Side-chain replacements in a minibinder against RuvA

The target is the Holliday junction branch migration complex subunit RuvA from Chloroflexota, and the sequence shown may be one domain of it.

Target sequence: MIAFVRGTIESRDVGGVVIAVGGVGLRVSVPSSTLARLGGLGAEATLHTHLYVREDALALYGFARDEERRAFETLLTVTGVGPRGALGLLSALSVEQLGEAISRGNADLLTVVPGIGKRIASRIVLDLKGKLGPKVAVGGPSAMSGTGDGEVMDALTQVFGYTPQQAAEAVAALGPDAPTSTEERIRVALRHFATR

Starting binder sequence: DRRYPDGRYRLVGTYRFRLPVDDTPEDKRNGRAIIQIFAAEIRRRTGHRVVVFIDDSGPDHLDVEMHLLRELTAAEQ

Co-folded model of the target and the binder:
Amino acid sequence: MIAFVRGTIESRDVGGVVIAVGGVGLRVSVPSSTLARLGGLGAEATLHTHLYVREDALALYGFARDEERRAFETLLTVTGVGPRGALGLLSALSVEQLGEAISRGNADLLTVVPGIGKRIASRIVLDLKGKLGPKVAVGGPSAMSGTGDGEVMDALTQVFGYTPQQAAEAVAALGPDAPTSTEERIRVALRHFATR
Amino acid sequence: DRRYPDGRYRLVGTYRFRLPVDDTPEDKRNGRAIIQIFAAEIRRRTGHRVVVFIDDSGPDHLDVEMHLLRELTAAEQ
């Protein structure tokens, strides 16, 4: 995973920046709100990145904060939401504002973004309810505030190499008759991946 | 039919881009290393084999072409 890009700003335009890393220019597309917060040419920048891979597109998208990168990735899971729409949403709304709008069912707020019509906005609200906002982040230190499965999450991500999202799905699949010990809960959670 | 010449793979994607790189041997090596990191990430994300072609003839860049290959099943072969 290409988790971040750090280097000097070599050029900037309305859609992004080129970051020089060891003499190599990496073009990174960013939200306009992120672009406005970056320094000028020659300044150092660190961007949390997502590599967008499709049959007809390969692009690096970058964000000032990792929560913005995660929101971008989550938005891309919605049918009809591409990178342009996701960047538009994150340019217009903070992650907190976006999560609040989704939680409230306020699809109309999302339609202020060019390219996000009522149908796509409604789909965003429906598909992402409960998946964005101020709740405890999967896999972060604050994930320890979860109901006691933080150690299972840590084992799945740190020891077994699953993503935080995969680990969260496996933990959520633990039933009421799952074992109480951490080791047994990990073993049961691993079965989730064997049956998928 | 987009079969790759070896008969084992189907070409499912092609990327072409120019990577700006300072015109020194070290920075050209850094550019090649970064291209391989991207190829590895693409392989991890898609499960496809990635074949990389690099044209280093330009002074301030590398011209890159990547072919994404999906292995054909026995039935498809």

All structures and binding outcomes described here are computational predictions rather than measurements.

Step 1 makes two replacements in the starting binder, Tyr15 to Arg in the first strand and Glu41 to Lys in the first helix. The variant ranks far lower and has no reliable placement on the target. Tyr15 had rested against target Arg54, Ala57 and Leu58 and hydrogen bonded to the Arg54 backbone, while Glu41 had bonded to the backbone of target Met1. Positive charges near Arg54 and the target's amino terminus may be unwelcome, but the two effects cannot be separated. The starting design remains the current lead.

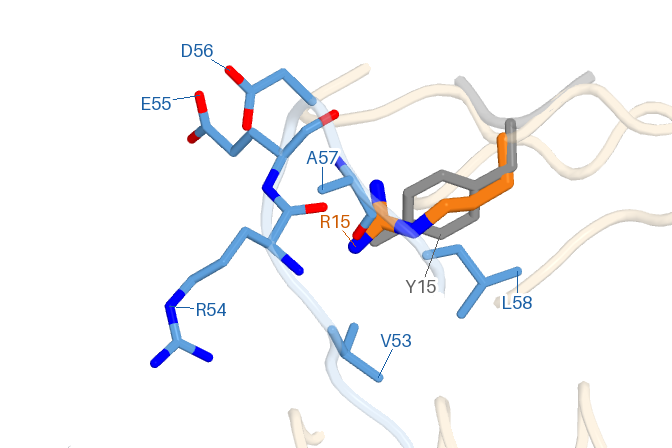
Tyr15 to Arg, overlaid on the earlier pose near target Arg54, Ala57 and Leu58, with the old side chain gray, the new one orange and target residues blue. These views use one predicted model apiece and draw its polar contacts as dashes; some don't hold up in repeat predictions, and the text doesn't count them.

Step 2 changes binder Leu19 to Tyr, further along the first strand. The modelled interface deteriorates sharply, and no convincing bound arrangement emerges. Leu19 had made a nonpolar contact with target Val24. A plausible reading is that this spot has too little room for a long aromatic side chain with a polar tip.

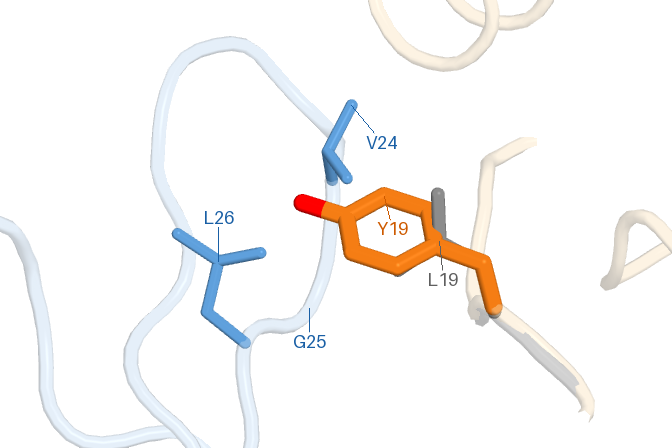
Leu19 to Tyr, overlaid on the earlier pose beside target Val24, Gly25 and Leu26.

Step 3 pairs Phe38 to Tyr with Glu41 to Leu, both in the binder's first helix. This is expected to be a weaker binder than the current lead. Tyr38 keeps the contact with target Ile2 and adds Leu51. Leu41 lies against target Met1, Ile2 and Leu51 but cannot make the glutamate's hydrogen bond. Elsewhere, binder Val12 meets target Glu55 and binder Ile37 leaves Ile2. The cost could come from the missing bond or from placing a hydroxyl among nonpolar residues.

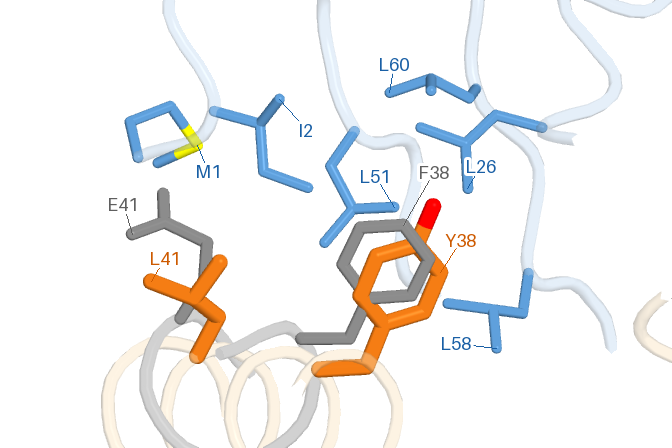
Phe38 to Tyr and Glu41 to Leu, with target Met1, Ile2 and Leu51.

Step 4 tries Asn30 to Lys and Phe38 to Gly in the same helix. The design ranks far lower, and its position on the target becomes uncertain. In the current lead, Asn30 hydrogen bonds to the backbone of target Gly22 and Phe38 covers target Ile2. Glycine removes that ring and tends to loosen helices, which could explain the drop, although the lysine may contribute.

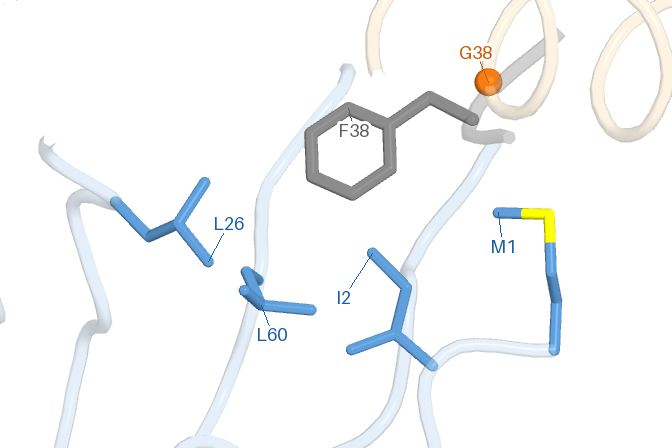
Phe38 to Gly, with target Met1, Ile2, Leu26 and Leu60.

Step 5 combines Asp27 to Lys with Asn30 to Glu, early in the binder's first helix, and the modelled interface deteriorates. Asp27 had sat against target Gly23, whereas Lys27 contacts Gly22 and hydrogen bonds to its backbone. Glu30 gives up the asparagine's bond to that backbone and only grazes target Gly22 and Val24. The lysine's new bond apparently does not make up for what the pair disturbs around this loop.

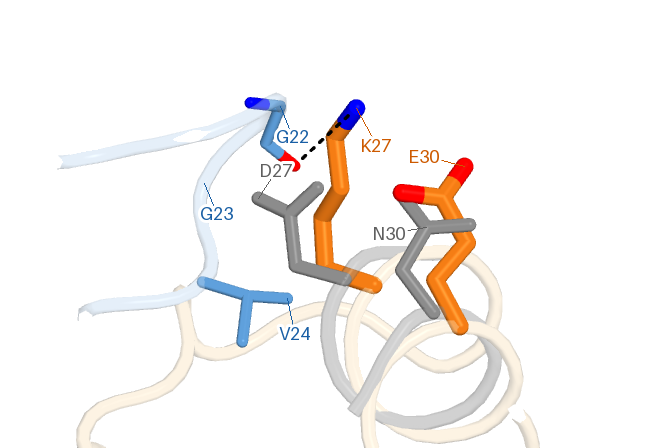
Asp27 to Lys and Asn30 to Glu, beside target Gly22, Gly23 and Val24.

Step 6 changes Arg44 to Tyr near the other end of that helix. The ranking is essentially unchanged, so the current lead stays. The arginine only brushes target Met1 and the tyrosine finds no lasting partner, which suggests a position at the margin of the interface.

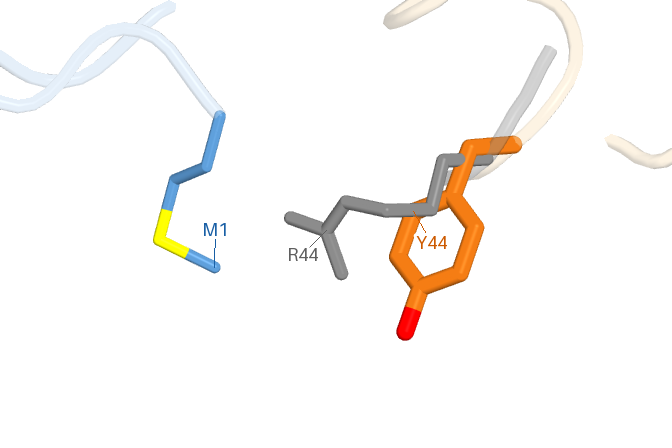
Arg44 to Tyr, with target Met1.

Step 7 introduces Tyr15 to Trp and Pro20 to Arg in the binder's first strand. The result is expected to be a weaker binder. Trp15 keeps the hydrogen bond to the backbone of target Arg54 and the contacts with Ala57 and Leu58, but now leans on Val53 in place of Arg54. Arg20 preserves the proline's main-chain hydrogen bond with target Gly25. With so much retained, the contacts do not clearly explain the loss.

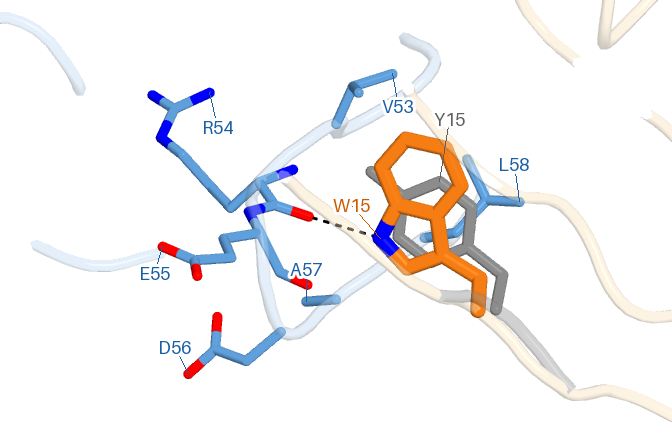
Tyr15 to Trp, with target Val53, Arg54, Ala57 and Leu58.

Step 8 repeats Tyr15 to Trp, this time with Pro20 to His. It too ranks lower than the current lead. Trp15 touches target Val53 and Leu58 and still bonds to the Arg54 backbone, though the Ala57 contact is gone. His20 keeps the backbone pairing with target Gly25. The bulky indole is a reasonable suspect, but both tryptophan variants also alter position 20.

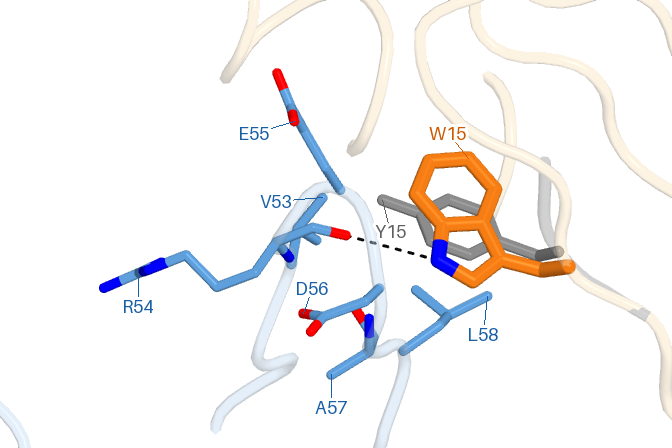
Tyr15 to Trp, alongside the target segment from Val53 to Leu58.

Step 9 makes the single replacement Pro20 to Asn, and the modelled interface deteriorates. The backbone hydrogen bond with target Gly25 survives, so no lost contact accounts for this. Asparagine may support the local shape of the binder's strand less well than proline does.

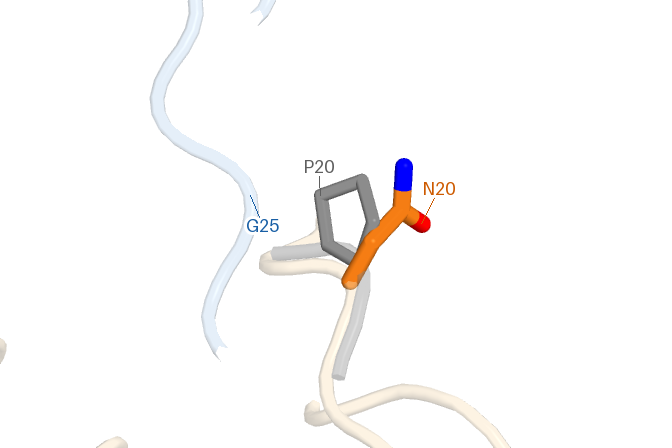
Pro20 to Asn, opposite target Gly25.

Step 10 puts Pro20 to Arg together with Arg44 to Ser. This variant ranks about level with the current lead and is not carried forward. Arg20 maintains the main-chain bond to target Gly25, and Ser44 drops the faint contact with target Met1. Proline is therefore not indispensable at position 20. This also adds to the suspicion of tryptophan in step 7, unless the serine is masking a cost of Arg20.

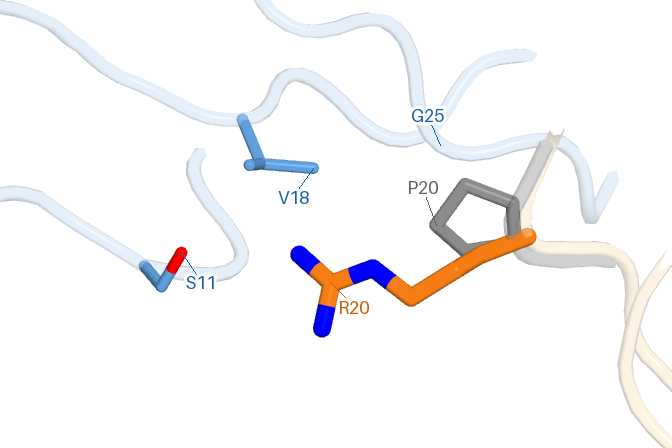
Pro20 to Arg, with target Ser11, Val18 and Gly25.

Step 11 tests Glu41 to Leu alone. Predicted binding is about the same, and the replacement is not kept. Leucine trades the hydrogen bond to target Met1 for an added contact with Ile2, while still touching Met1 and Leu51. Binder Val12 and His48 pick up target Glu55, as binder Phe17 and Ile37 lose target Leu58 and Ile2 respectively. Since Leu41 is tolerated by itself, the loss in step 3 points to Tyr38, at least in that combination.

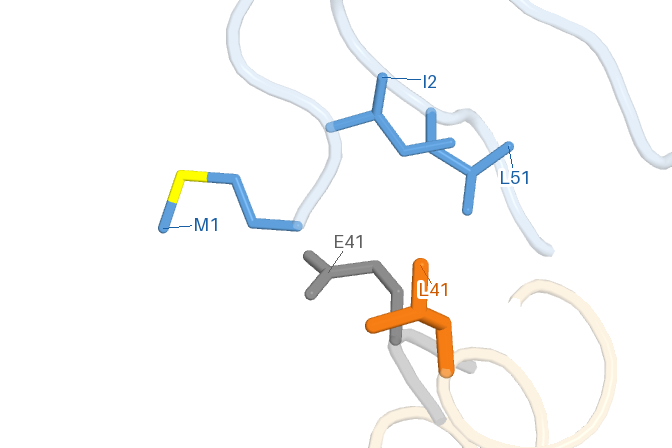
Glu41 to Leu, with target Met1, Ile2 and Leu51.

Step 12 changes Phe17 to Tyr in the binder's first strand. The modelled interface holds steady, and the current lead is retained. Phenylalanine sits against target Leu58, whereas tyrosine hardly reaches it. As in the previous step, loosening this particular contact seems to cost little.

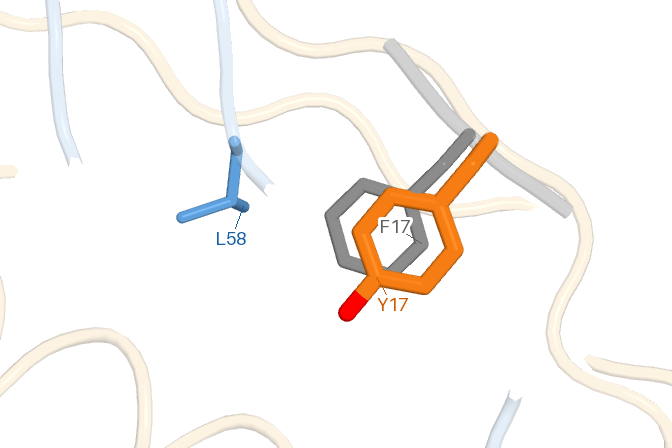
Phe17 to Tyr, next to target Leu58.

Step 13 combines Val21 to Thr, in the loop after the binder's first strand, with Asp27 to Asn. The ranking is much the same, and neither is adopted. Thr21 contacts target Val24 as valine did, and Asn27 lies on target Gly23 as aspartate did. Both closely preserve side-chain shape, which probably explains why the changes in polarity and charge are tolerated.

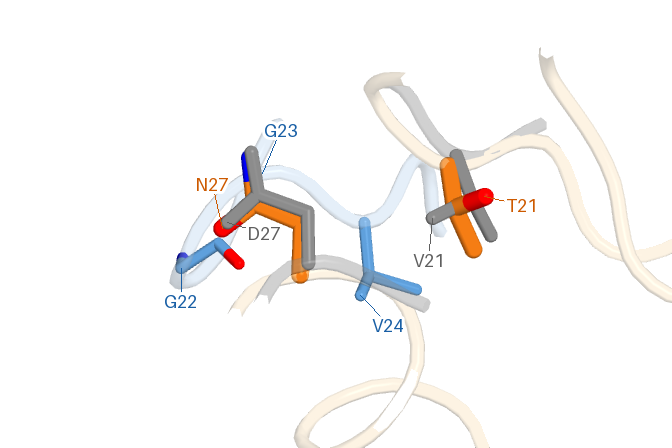
Val21 to Thr and Asp27 to Asn, with target Gly22, Gly23 and Val24.

Step 14 pairs Tyr15 to Ile in the binder's strand with Ile42 to Val in its helix. The modelled interface improves, and this design becomes the current lead. Ile15 gives up the tyrosine's interactions with target Arg54 and settles against Asp56, Ala57 and Leu58. Val42 keeps target Val53 but no longer reaches Leu58.

Around them, binder Thr14 gains a backbone hydrogen bond with target Glu55, binder Val12 also contacts Glu55, and binder Phe38 reaches target Leu51. The bond from binder Asn30 to target Gly22 is lost. The smaller side chains may let the strand approach the target's Glu55 loop, and β-branched isoleucine generally suits strands. Neither replacement is tested alone, so the credit belongs to the pair.

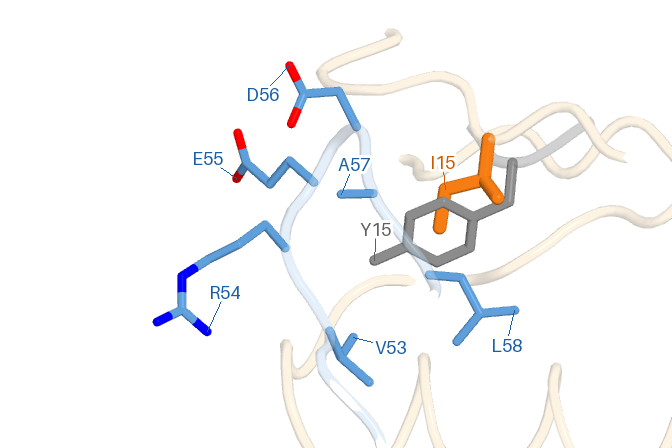
Tyr15 to Ile, with target Glu55, Asp56, Ala57 and Leu58.

Step 15 applies Ile15 to Thr and Leu19 to Ile to the new lead. The variant is expected to be a much weaker binder. Thr15 hydrogen bonds to the backbone of target Ala57 and touches Ala57 and Leu58, but loses Asp56. Ile19 only skims target Val24 and Gly25, where leucine had rested on Val24. Target Glu55 also loses its backbone bond with binder Thr14 and its packing against binder His48. The strand seems to loosen at two places at once, and either could dominate.

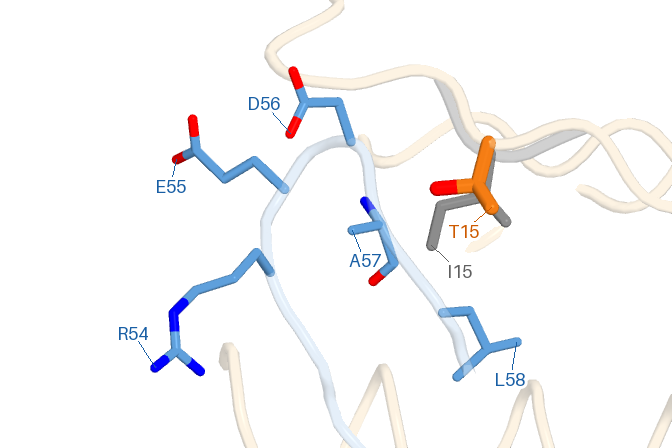
Ile15 to Thr, with target Asp56, Ala57 and Leu58.

Step 16 tries Ile15 to Trp with His48 to Val, in the loop after the binder's first helix. It ranks far below the current lead, with no dependable bound structure. Ile15 had fitted against target Asp56, Ala57 and Leu58, and His48 had both touched and hydrogen bonded to target Glu55. Tryptophan may crowd this turn, and a valine side chain cannot supply that bond, so both are plausible causes.

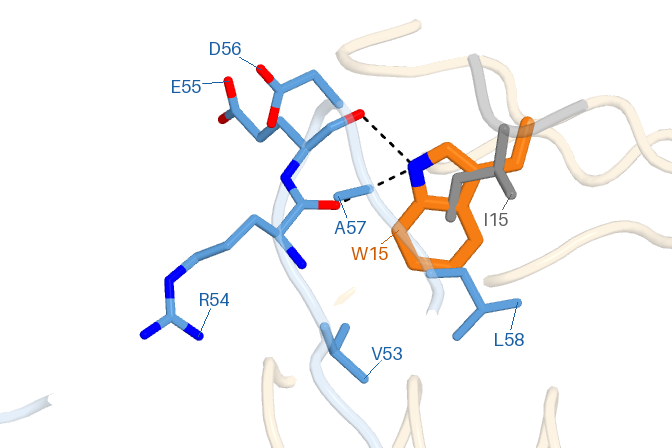
Ile15 to Trp, beside the target segment from Val53 to Leu58.

Step 17 changes binder Asp27 to Ala. This is expected to be a stronger binder, and it takes over as the current lead. Alanine keeps the contact with target Gly23, and binder Asn30 regains its hydrogen bond to the backbone of target Gly22. Binder His48 stops packing against target Glu55 but still bonds to it. A small, helix-favoring side chain probably sits more easily against the glycine loop. Removing the negative charge may not be enough, since Asn27 and Lys27 brought no gain, though each came with a second replacement on the earlier lead.

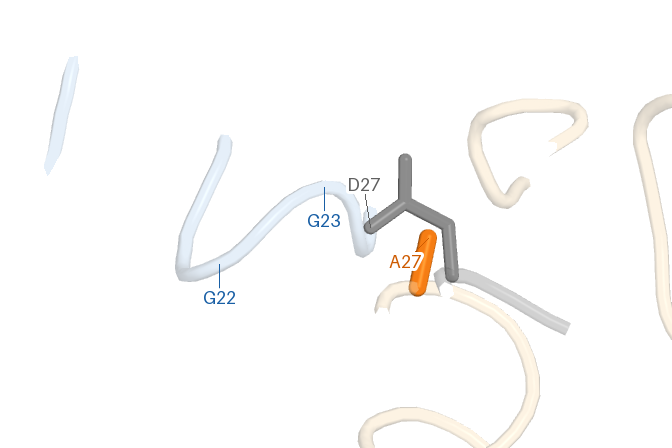
Asp27 to Ala, with target Gly22 and Gly23.

Step 18 changes Thr14 to Val in the binder's first strand. The ranking shows no real change, so threonine stays. Both residues make the same hydrogen bond with target Glu55 through the main chain, which would explain why exchanging one β-branched side chain for another matters little.

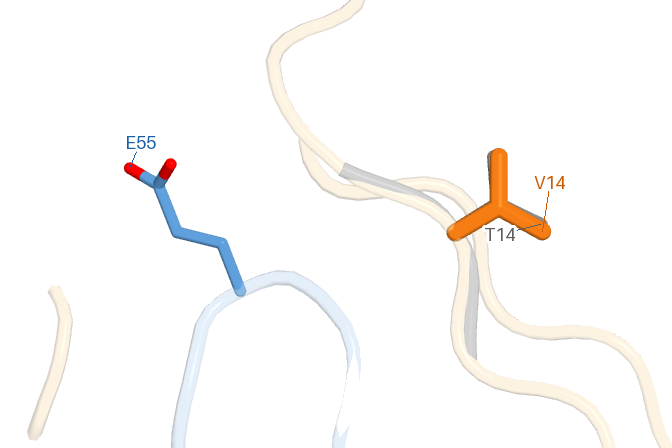
Thr14 to Val, opposite target Glu55.

The best design overall is the one from step 17, carrying Tyr15 to Ile, Asp27 to Ala and Ile42 to Val. It ranks far higher than the starting design, and its interface is predicted with confidence.

Final binder sequence: DRRYPDGRYRLVGTIRFRLPVDDTPEAKRNGRAIIQIFAAEVRRRTGHRVVVFIDDSGPDHLDVEMHLLRELTAAEQ

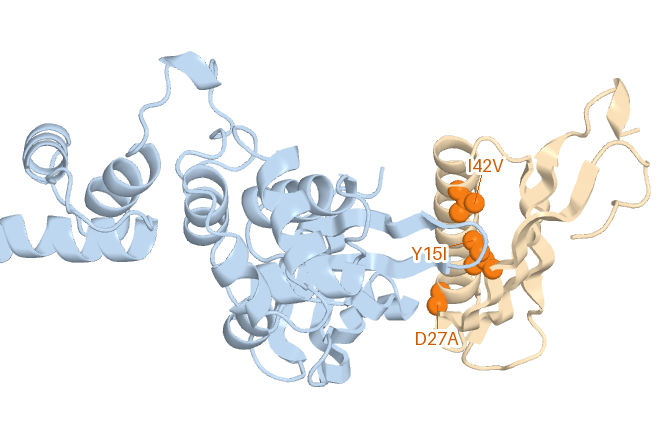
The whole final complex, with the target pale blue, the binder pale orange and the side chains that differ from the start as orange spheres.

The predictions favor a binder that pairs with the target's backbone in two regions and covers the nonpolar surface between them. Binder Thr14 bonds with target Glu55 in one, and binder Pro20 and Asp22 bond with target Gly25 and Gly23 in the other. These main-chain bonds leave some freedom in the side chain, although asparagine at position 20 is disfavored. Along target Val53 to Leu58, the preferred combination is compact and hydrophobic, with isoleucine at binder position 15 and valine at 42, supported by a hydrogen bond from His48 to target Glu55. Every variant with Arg, Trp or Thr at 15 ranks lower, always in company with another replacement.

At the target's glycine loop and Val24, the predictions favor alanine at binder position 27, leucine at 19 and retaining Asn30 as a backbone hydrogen-bond partner, with Val21 and Ile34 completing the cover of Val24. Over target Ile2 and Leu51, they favor keeping Phe38 over tyrosine or glycine. Binder position 41 accepts glutamate or leucine, and positions 14, 17, 21 and 44 tolerate the replacements tried. The changes they most strongly discourage are tyrosine at 19 and the pairs Arg15 with Lys41, Lys30 with Gly38, Thr15 with Ile19, and Trp15 with Val48.